The target was the addiction module toxin RelE from Hyphomicrobiales: MPRLVLSRQAARFLEALPTKQARQIAEKIAALAENPDAPASEPLRGYAPMRRLKAGEFRIVFVVEQDVLEIRLIGKRNDDEIYKALARALRK

The starting binder was a 116-residue nanobody: QVQLQESGGGLVQPGGSLRLSCAASGDTSRFFYMGWYRQSPGKQRELVATIYIGGTTNHVYSVKGRFTISRENAKNAWYLQMNSLKPEDTGVYYCHAFSFGGRESWGQGTQVTVSS

Computed backbone of the complex, before any changes:
């Protein structure tokens, strides 16, 4: 089972949400850690090996490498800010 | 900020049982997961079991079928039921929590000694 790592953005996003919504996202992430290949996730086009998972109105961008599950970004659905934030993080 | 305190360790014969408890001093509704780790003499600290916010559990191979992690939300507590104990289970057991903010909390440890 992979170790779970939250990016600074992901941790701050969860911390700012009301507990019920934050728990719903956290439960999806926990299920992902148990089964990283779950069919509910899909490749994030143009950003391999990153994948995207839907959690209600939220989207979770993650990567699994060498027994680590890293949650890179969390944001709302249809929010261009997720892709803008991802582009900023990858410019290095 | 959140403090964790283990209890329930002790000396037990091989084949015996112990129940470890971890009590948290603050709000646990925003814990992502809690785990139990152990450190045997001369070895590095290792994961034993994890319970996630949704109730999903994971146990390392060496303890599967013998140890069971559980939680009691009303008491802000988690447990490790240890059955069929072996001398190799001897060590200091630590509870551990990971919060939504990405912060880790550790207990100070409780000694478990399994001796014939």

The site combined a hydrophobic patch, made of target Leu4 and Leu6 from a strand and Leu14, Ala22, Ala26, Ile29 and Ala30 from helices, with charged Glu15, Arg23, Glu27 and Glu34. The nanobody set Phe32 and Tyr33 of CDR1 and Phe98 and Phe100 of CDR3 against the patch, while CDR2 followed the target from Arg23 to Glu34. Numbering is sequential along each chain and follows no antibody scheme.

All structures and outcomes were computed rather than measured, with each swap's effect inferred from a predicted interface. Each variant was built on the best design so far, called the parent.

## Variant 1: Phe100→Tyr

Binder Phe100 lay against target Leu14, Ala22, Arg23 and Ala26. Swapping it for tyrosine was predicted to weaken binding, so the starting design remained the parent. Tyr100 kept target Leu14 and Ala22 but left Arg23 and Ala26, probably because its hydroxyl was poorly accommodated on this largely nonpolar surface.

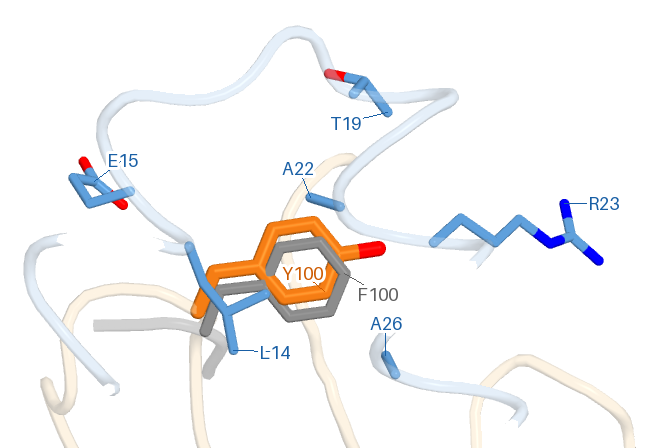
Phe100→Tyr, with the old side chain gray, the new one orange, and target residues including Leu14, Ala22, Arg23 and Ala26 blue. In every panel, a dashed line is a polar contact in that particular model; a bond that most other predictions lack is treated as absent in the text.

## Variant 2: Phe32→Gly

Binder Phe32 spanned target Leu4, Leu6, Leu14, Ala26 and Ile29. With glycine there, predicted affinity decreased sharply, and the swap was dropped. The nanobody could no longer be placed reliably, suggesting that the middle of the patch needed a side chain to fill it.

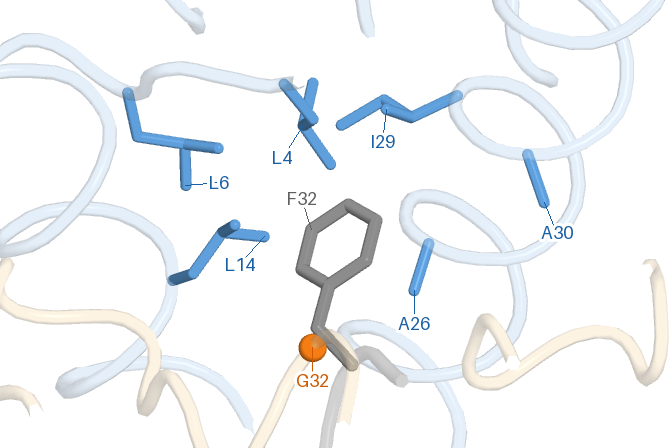
Phe32→Gly among target Leu4, Leu6, Leu14, Ala26 and Ile29.

## Variant 3: Met34→Val, Ile53→Met, Phe100→Leu

Binder Met34 had no lasting target contact, Ile53 touched target Arg23, Ala26 and Glu27, and Phe100 reached from target Leu14 to Ala26. Together the swaps were predicted to be advantageous, and this became the parent.

The nanobody shifted, setting Met53 on target Ala22 and Arg23 and Leu100 on target Leu14 and Ala22, while Val34 stayed off the interface. Binder Leu47 now met target Met1, and binder Asn58 hydrogen-bonded to target Glu34, although binder Arg30 and Phe32 gave up some contacts. The new aliphatic side chains may have let the loops settle better, but no swap was tested alone.

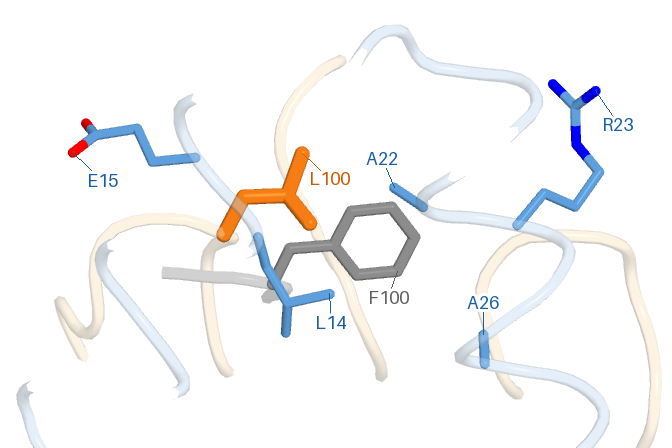
Phe100→Leu beside target Leu14, Ala22, Arg23 and Ala26.

## Variant 4: Arg30→Gly, Phe32→Tyr, Gly54→Leu

In the new parent, Arg30 hydrogen-bonded to the backbone of target Glu15, Phe32 filled the hydrophobic patch, and Gly54 grazed target Arg23. The combination was predicted to be severely damaging and was discarded. No dependable binding arrangement emerged. Losing the arginine's bond, burying a hydroxyl or crowding position 54 could each have contributed.

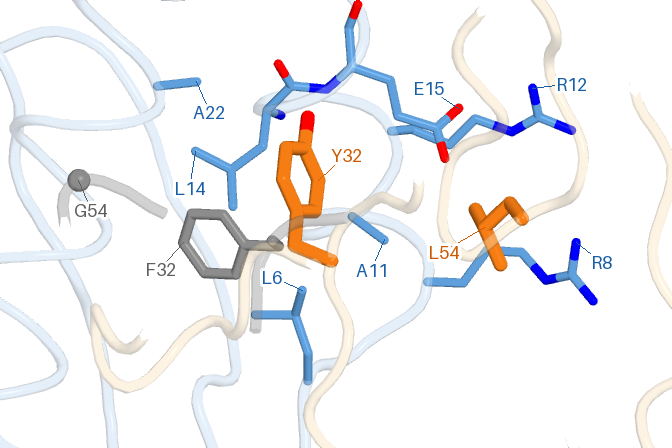
Phe32→Tyr and Gly54→Leu, with target residues including Leu6, Ala11, Leu14 and Glu15.

## Variant 5: Phe98→Leu, Leu100→Gln, Gly101→Ala

Within CDR3, Phe98 rested on target Leu6, Leu100 covered target Leu14 and Ala22, and Gly101 brushed target Ala11 and Glu15. Predicted affinity decreased, and the parent stood.

Leu98 still reached target Leu6, and Ala101 only skimmed target Ala11. Gln100 stayed against target Leu14 and hydrogen-bonded to its backbone, but lost Ala22. That bond perhaps failed to repay the cost of taking an amide out of water. Binder Asn58 also lost its bond to target Glu34.

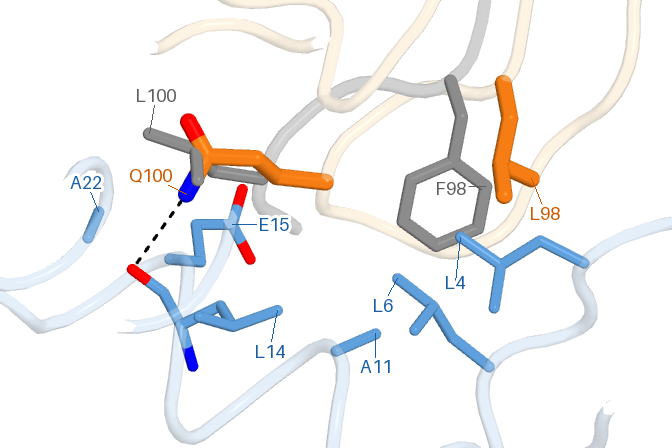
Leu100→Gln and Phe98→Leu near target Leu6, Leu14 and Ala22.

## Variant 6: Phe32→Tyr, Thr56→Arg, Leu100→Tyr

Binder Phe32 contacted target Leu6, Leu14, Ile25, Ala26 and Ile29, while Thr56 lay on target Ala30 and Leu100 on target Leu14 and Ala22. These swaps were predicted to weaken binding greatly and were not kept. The modelled complex was too uncertain to read, though adding hydroxyls at both 32 and 100 plausibly conflicted with the nonpolar surface.

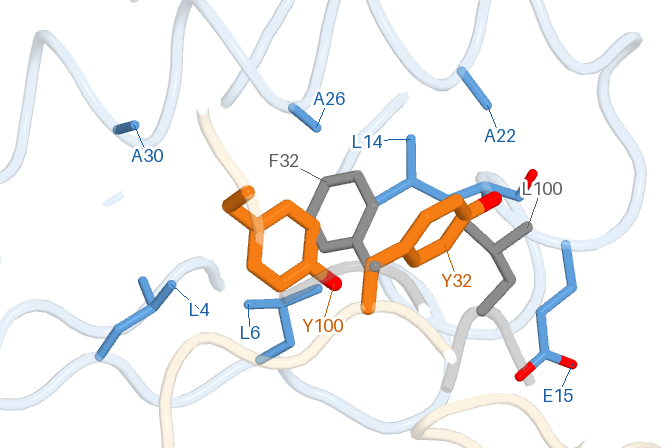
Phe32→Tyr and Leu100→Tyr with target Leu6, Leu14, Ala22 and Ala26.

## Variant 7: Phe32→Tyr, Tyr33→Ile, Phe98→Leu

These binder residues covered the target's strand, with Phe32 and Phe98 on its Leu6 and Tyr33 on its Leu4. A large decrease in predicted affinity followed, leaving the parent in place. The variant had no credible docked position. Tyr32 was a recurring suspect, but its effect could not be separated from the others.

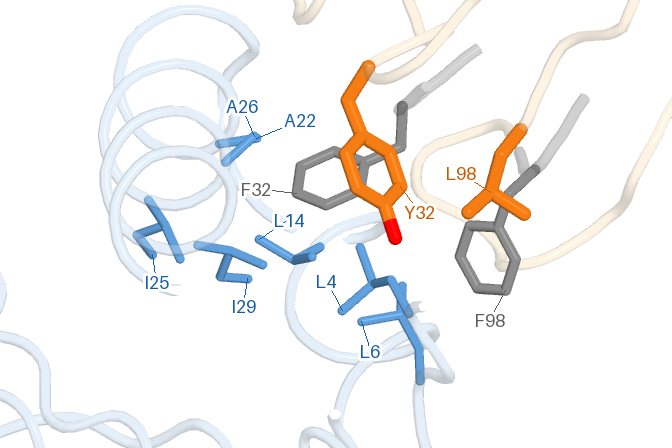
Phe32→Tyr and Phe98→Leu with target Leu4, Leu6, Leu14 and Ile29.

## Variant 8: Met53→Ser

Binder Met53 lay along target Ala22 and Arg23. Serine alone was predicted to be highly damaging, so methionine stayed. The nanobody's placement became uncertain, probably because serine was too short and polar to cover the alanine and the aliphatic stem of the arginine.

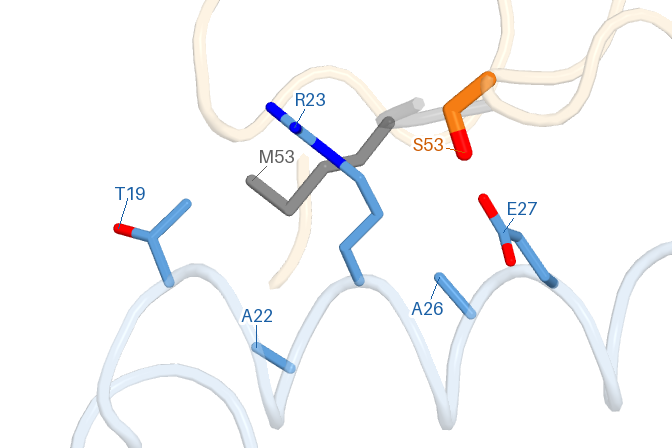
Met53→Ser beside target Ala22, Arg23, Ala26 and Glu27.

## Variant 9: Thr50→Lys, Met53→Arg, Thr56→Pro

In CDR2, Thr50 just reached target Met1, Met53 covered target Ala22 and Arg23, and Thr56 met target Ala30. Predicted affinity decreased steeply, and the swaps were set aside. No trustworthy complex was obtained. Positive charge near target Arg23 may have been repelled, and proline may have strained the binder's backbone.

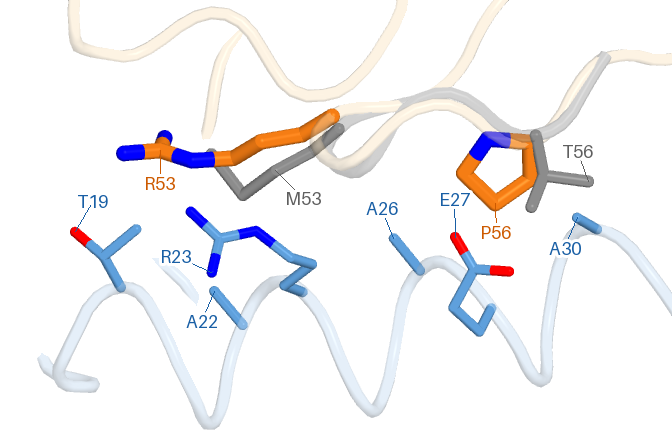
Met53→Arg and Thr56→Pro laid onto the parent's pose, with target Ala22, Arg23 and Ala30.

## Variant 10: Phe32→Tyr, Tyr33→Pro, Phe98→Leu

Binder Phe32 occupied the patch, with Tyr33 on target Leu4 and Phe98 on target Leu6. This set was predicted to weaken binding severely, and the parent was retained. Its contacts could not be assigned with confidence. Besides the possible cost of a buried hydroxyl, proline removed a backbone hydrogen-bond donor and could have distorted CDR1.

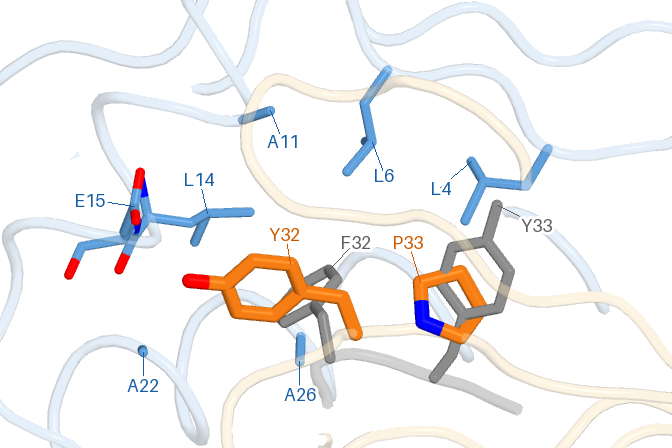
Phe32→Tyr and Tyr33→Pro with target Leu4, Leu6, Leu14 and Ala26.

## Variant 11: Gly54→Ser

Binder Gly54 made only glancing contact with target Arg23. Serine was predicted to strengthen binding and was carried forward. Ser54 pressed against target Arg23 and Glu27, and binder Gly101 gained a main-chain hydrogen bond with target Ala11. A small polar side chain probably suited this charged edge, adding contact without crowding it.

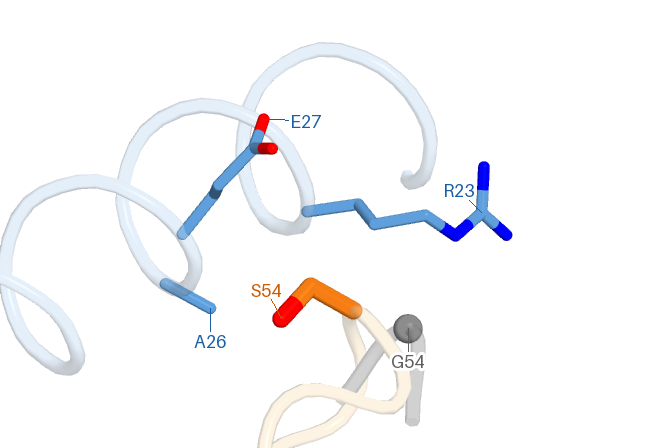
Gly54→Ser beside target Arg23, Ala26 and Glu27.

## Variant 12: Thr28→Ile, Phe32→Leu, Phe98→Leu

Binder Thr28 had no consistent partner, Phe32 touched target Leu6, Leu14, Ala26 and Ile29, and Phe98 touched target Leu6 and Ala11. Predicted affinity increased, making this the parent.

Leu32 kept target Leu6 and Ala26, Leu98 kept target Leu6, and Ile28 remained unengaged. Binder Arg30 gained hydrogen bonds to target Thr19 and the Leu17 backbone, and binder Met53 reached target Ala26. Meanwhile, the bonds from binder Asn58 to target Glu34 and binder Gly101 to target Ala11 disappeared. Smaller, still nonpolar side chains may have let neighboring residues seat better, though the gain belonged to the set as a whole.

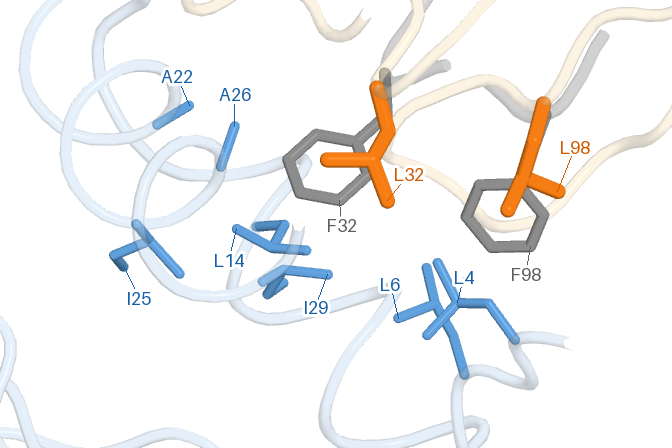
Phe32→Leu and Phe98→Leu among target Leu6, Leu14, Ala26 and Ile29.

## Variant 13: Tyr33→Thr, Ser54→Asp, Leu100→Glu

Binder Tyr33 covered target Leu4, Ser54 now adjoined target Ala26 and Glu27, and Leu100 sat on target Leu14 and Ala22. The swaps were predicted to be very damaging and were dropped. No well-defined complex remained. The new carboxylates may have been repelled by target Glu27 and Glu15, while hydrophobic cover was probably lost too.

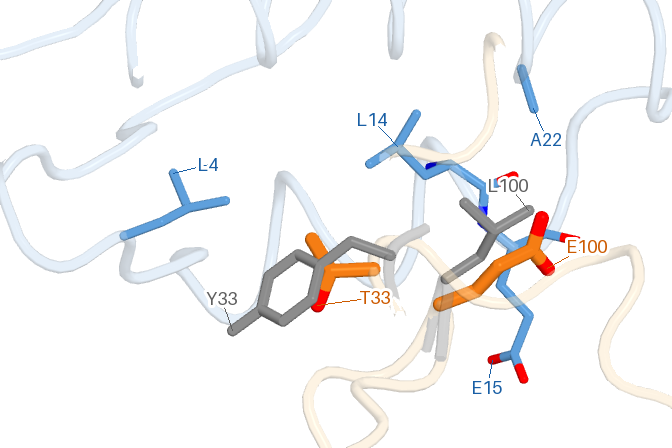
Leu100→Glu and Tyr33→Thr laid onto the parent's pose, with target Leu4, Leu14, Glu15 and Ala22.

## Variant 14: Leu32→Tyr, Met53→Trp, Gly102→Trp

Binder Leu32 touched target Leu6 and Ala26, Met53 lay over target Ala22, Arg23 and Ala26, and Gly102 skimmed target Ala11. Predicted affinity decreased greatly, so the parent stayed.

The nanobody moved. Trp102 took over target Leu4, Leu6, Ala26 and Ile29, while Tyr32 and Trp53 hydrogen-bonded to target Glu27. Binder Tyr33 left target Leu4, and binder Leu47 left target Met1. The bulky rings apparently made their new contacts at the expense of the overall fit.

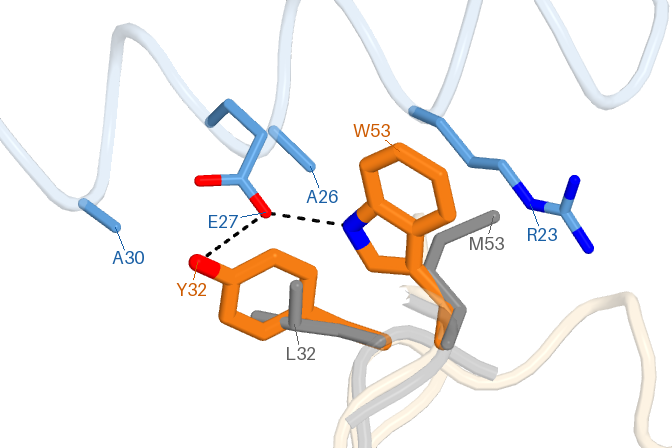
Leu32→Tyr and Met53→Trp, with the parent laid onto the new pose, beside target Arg23, Ala26, Glu27 and Ala30.

## Variant 15: Leu100→Pro

Binder Leu100 bridged target Leu14 and Ala22. Proline was predicted to weaken binding and was not adopted. Pro100 touched target Glu15 instead. Binder Leu32 gained target Ile29 and binder Arg30 bonded to the target's Leu14 backbone, but these seemingly did not make up for the lost hydrophobic contact or a stiffer CDR3.

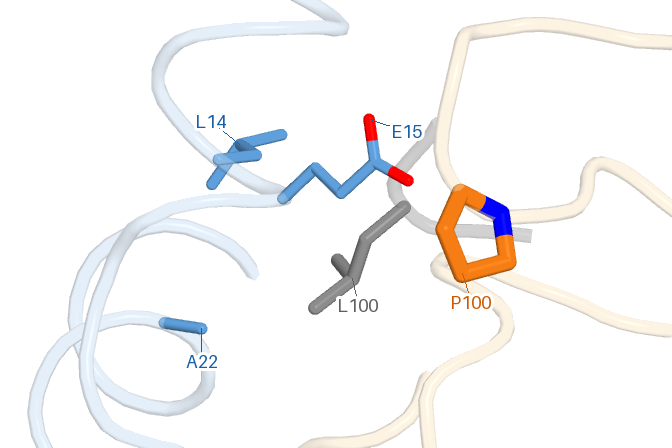
Leu100→Pro beside target Leu14, Glu15 and Ala22.

## Variant 16: Tyr52→Trp, Leu100→Tyr, Arg103→Lys

Binder Tyr52 rested on target Ala30 and Leu100 on target Leu14 and Ala22, while Arg103 formed a salt bridge with target Glu15. The combination was predicted to be strongly damaging, and the parent held.

Trp52 spread over target Leu4, Ile29, Ala30 and Ala33, and Tyr100 added target Glu15. Lys103 made no salt bridge, and binder Leu98 slid from target Leu6 to Leu4. Tyrosine at 100 had already been unfavorable alone, but the contacts did not clearly explain so large a loss.

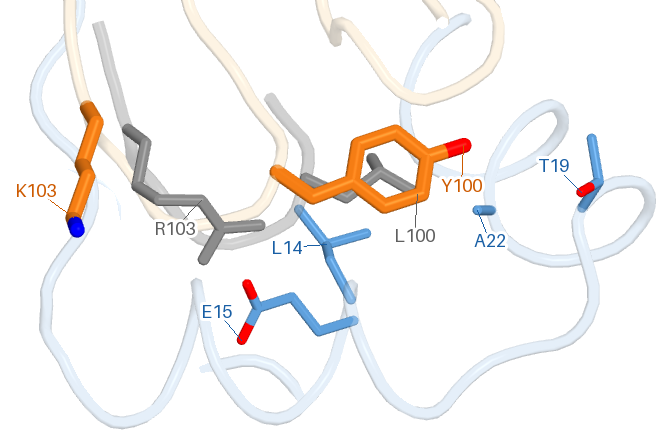
Leu100→Tyr and Arg103→Lys with target Leu14, Glu15, Thr19 and Ala22.

## Variant 17: Tyr33→Phe, Leu98→Met, Arg103→Leu

Binder Tyr33 met target Leu4, Leu98 met target Leu6, and Arg103 paired with target Glu15. The swaps were predicted to be tolerated, with essentially no change, so the parent was kept. Phe33 and Met98 preserved the strand contacts, whereas Leu103 had no stable partner. The Tyr33 hydroxyl and the salt bridge therefore looked dispensable, unless gains and losses cancelled.

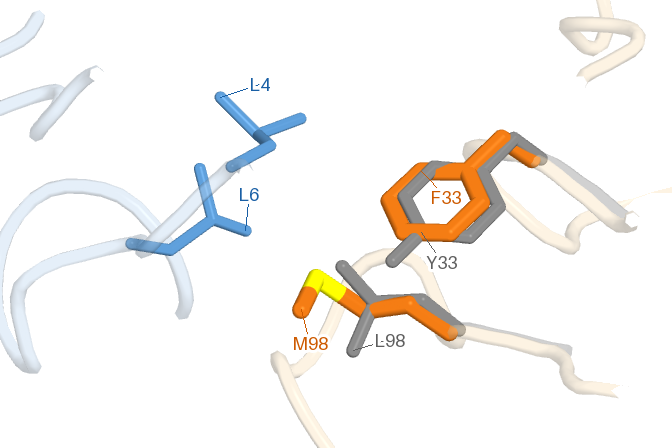
Leu98→Met and Tyr33→Phe against target Leu4 and Leu6.

## The resulting design

The best design was variant 12, whose predicted affinity was far above the starting nanobody's. It carried Thr28→Ile, Phe32→Leu, Met34→Val, Ile53→Met, Gly54→Ser, Phe98→Leu and Phe100→Leu.

Its sequence was: QVQLQESGGGLVQPGGSLRLSCAASGDISRFLYVGWYRQSPGKQRELVATIYMSGTTNHVYSVKGRFTISRENAKNAWYLQMNSLKPEDTGVYYCHALSLGGRESWGQGTQVTVSS

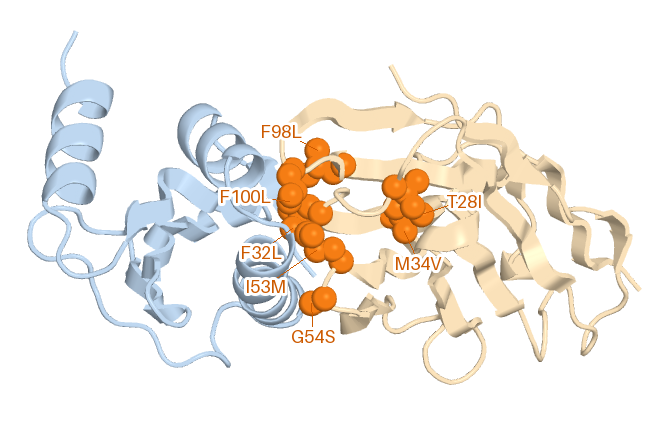
The final complex, with the target pale blue, the binder pale orange, and side chains that differ from the start as orange spheres.

## What this target wants

The predictions favored medium-sized nonpolar side chains over the patch: binder Leu32 on target Leu6 and Ala26, Met53 on target Ala22, Arg23 and Ala26, and Leu100 on target Leu14 and Ala22. Single swaps supported the importance of all three positions, although these particular residues arrived in combinations. An aromatic ring at binder position 33 and a hydrophobic residue at 98 covered target Leu4 and Leu6.

Around the patch, the predictions favored a small serine at binder position 54, beside target Glu27. In the best model, binder Arg30 hydrogen-bonded to target Thr19 and the backbone of Glu15 and Leu17, and binder Asn58 to the target's Ala30 backbone. Binder Lys64 and Arg103 formed salt bridges with target Glu34 and Glu15, the latter apparently optional.

The predictions disfavored glycine at binder position 32, serine at 53, and tyrosine or proline at 100. On evidence from combinations only, they also argued against tyrosine at 32, arginine or tryptophan at 53, leucine or aspartate at 54, glutamine or glutamate at 100, and removing the ring at 33. Overall, they favored a compact hydrophobic fit over larger rings that touched more of the target.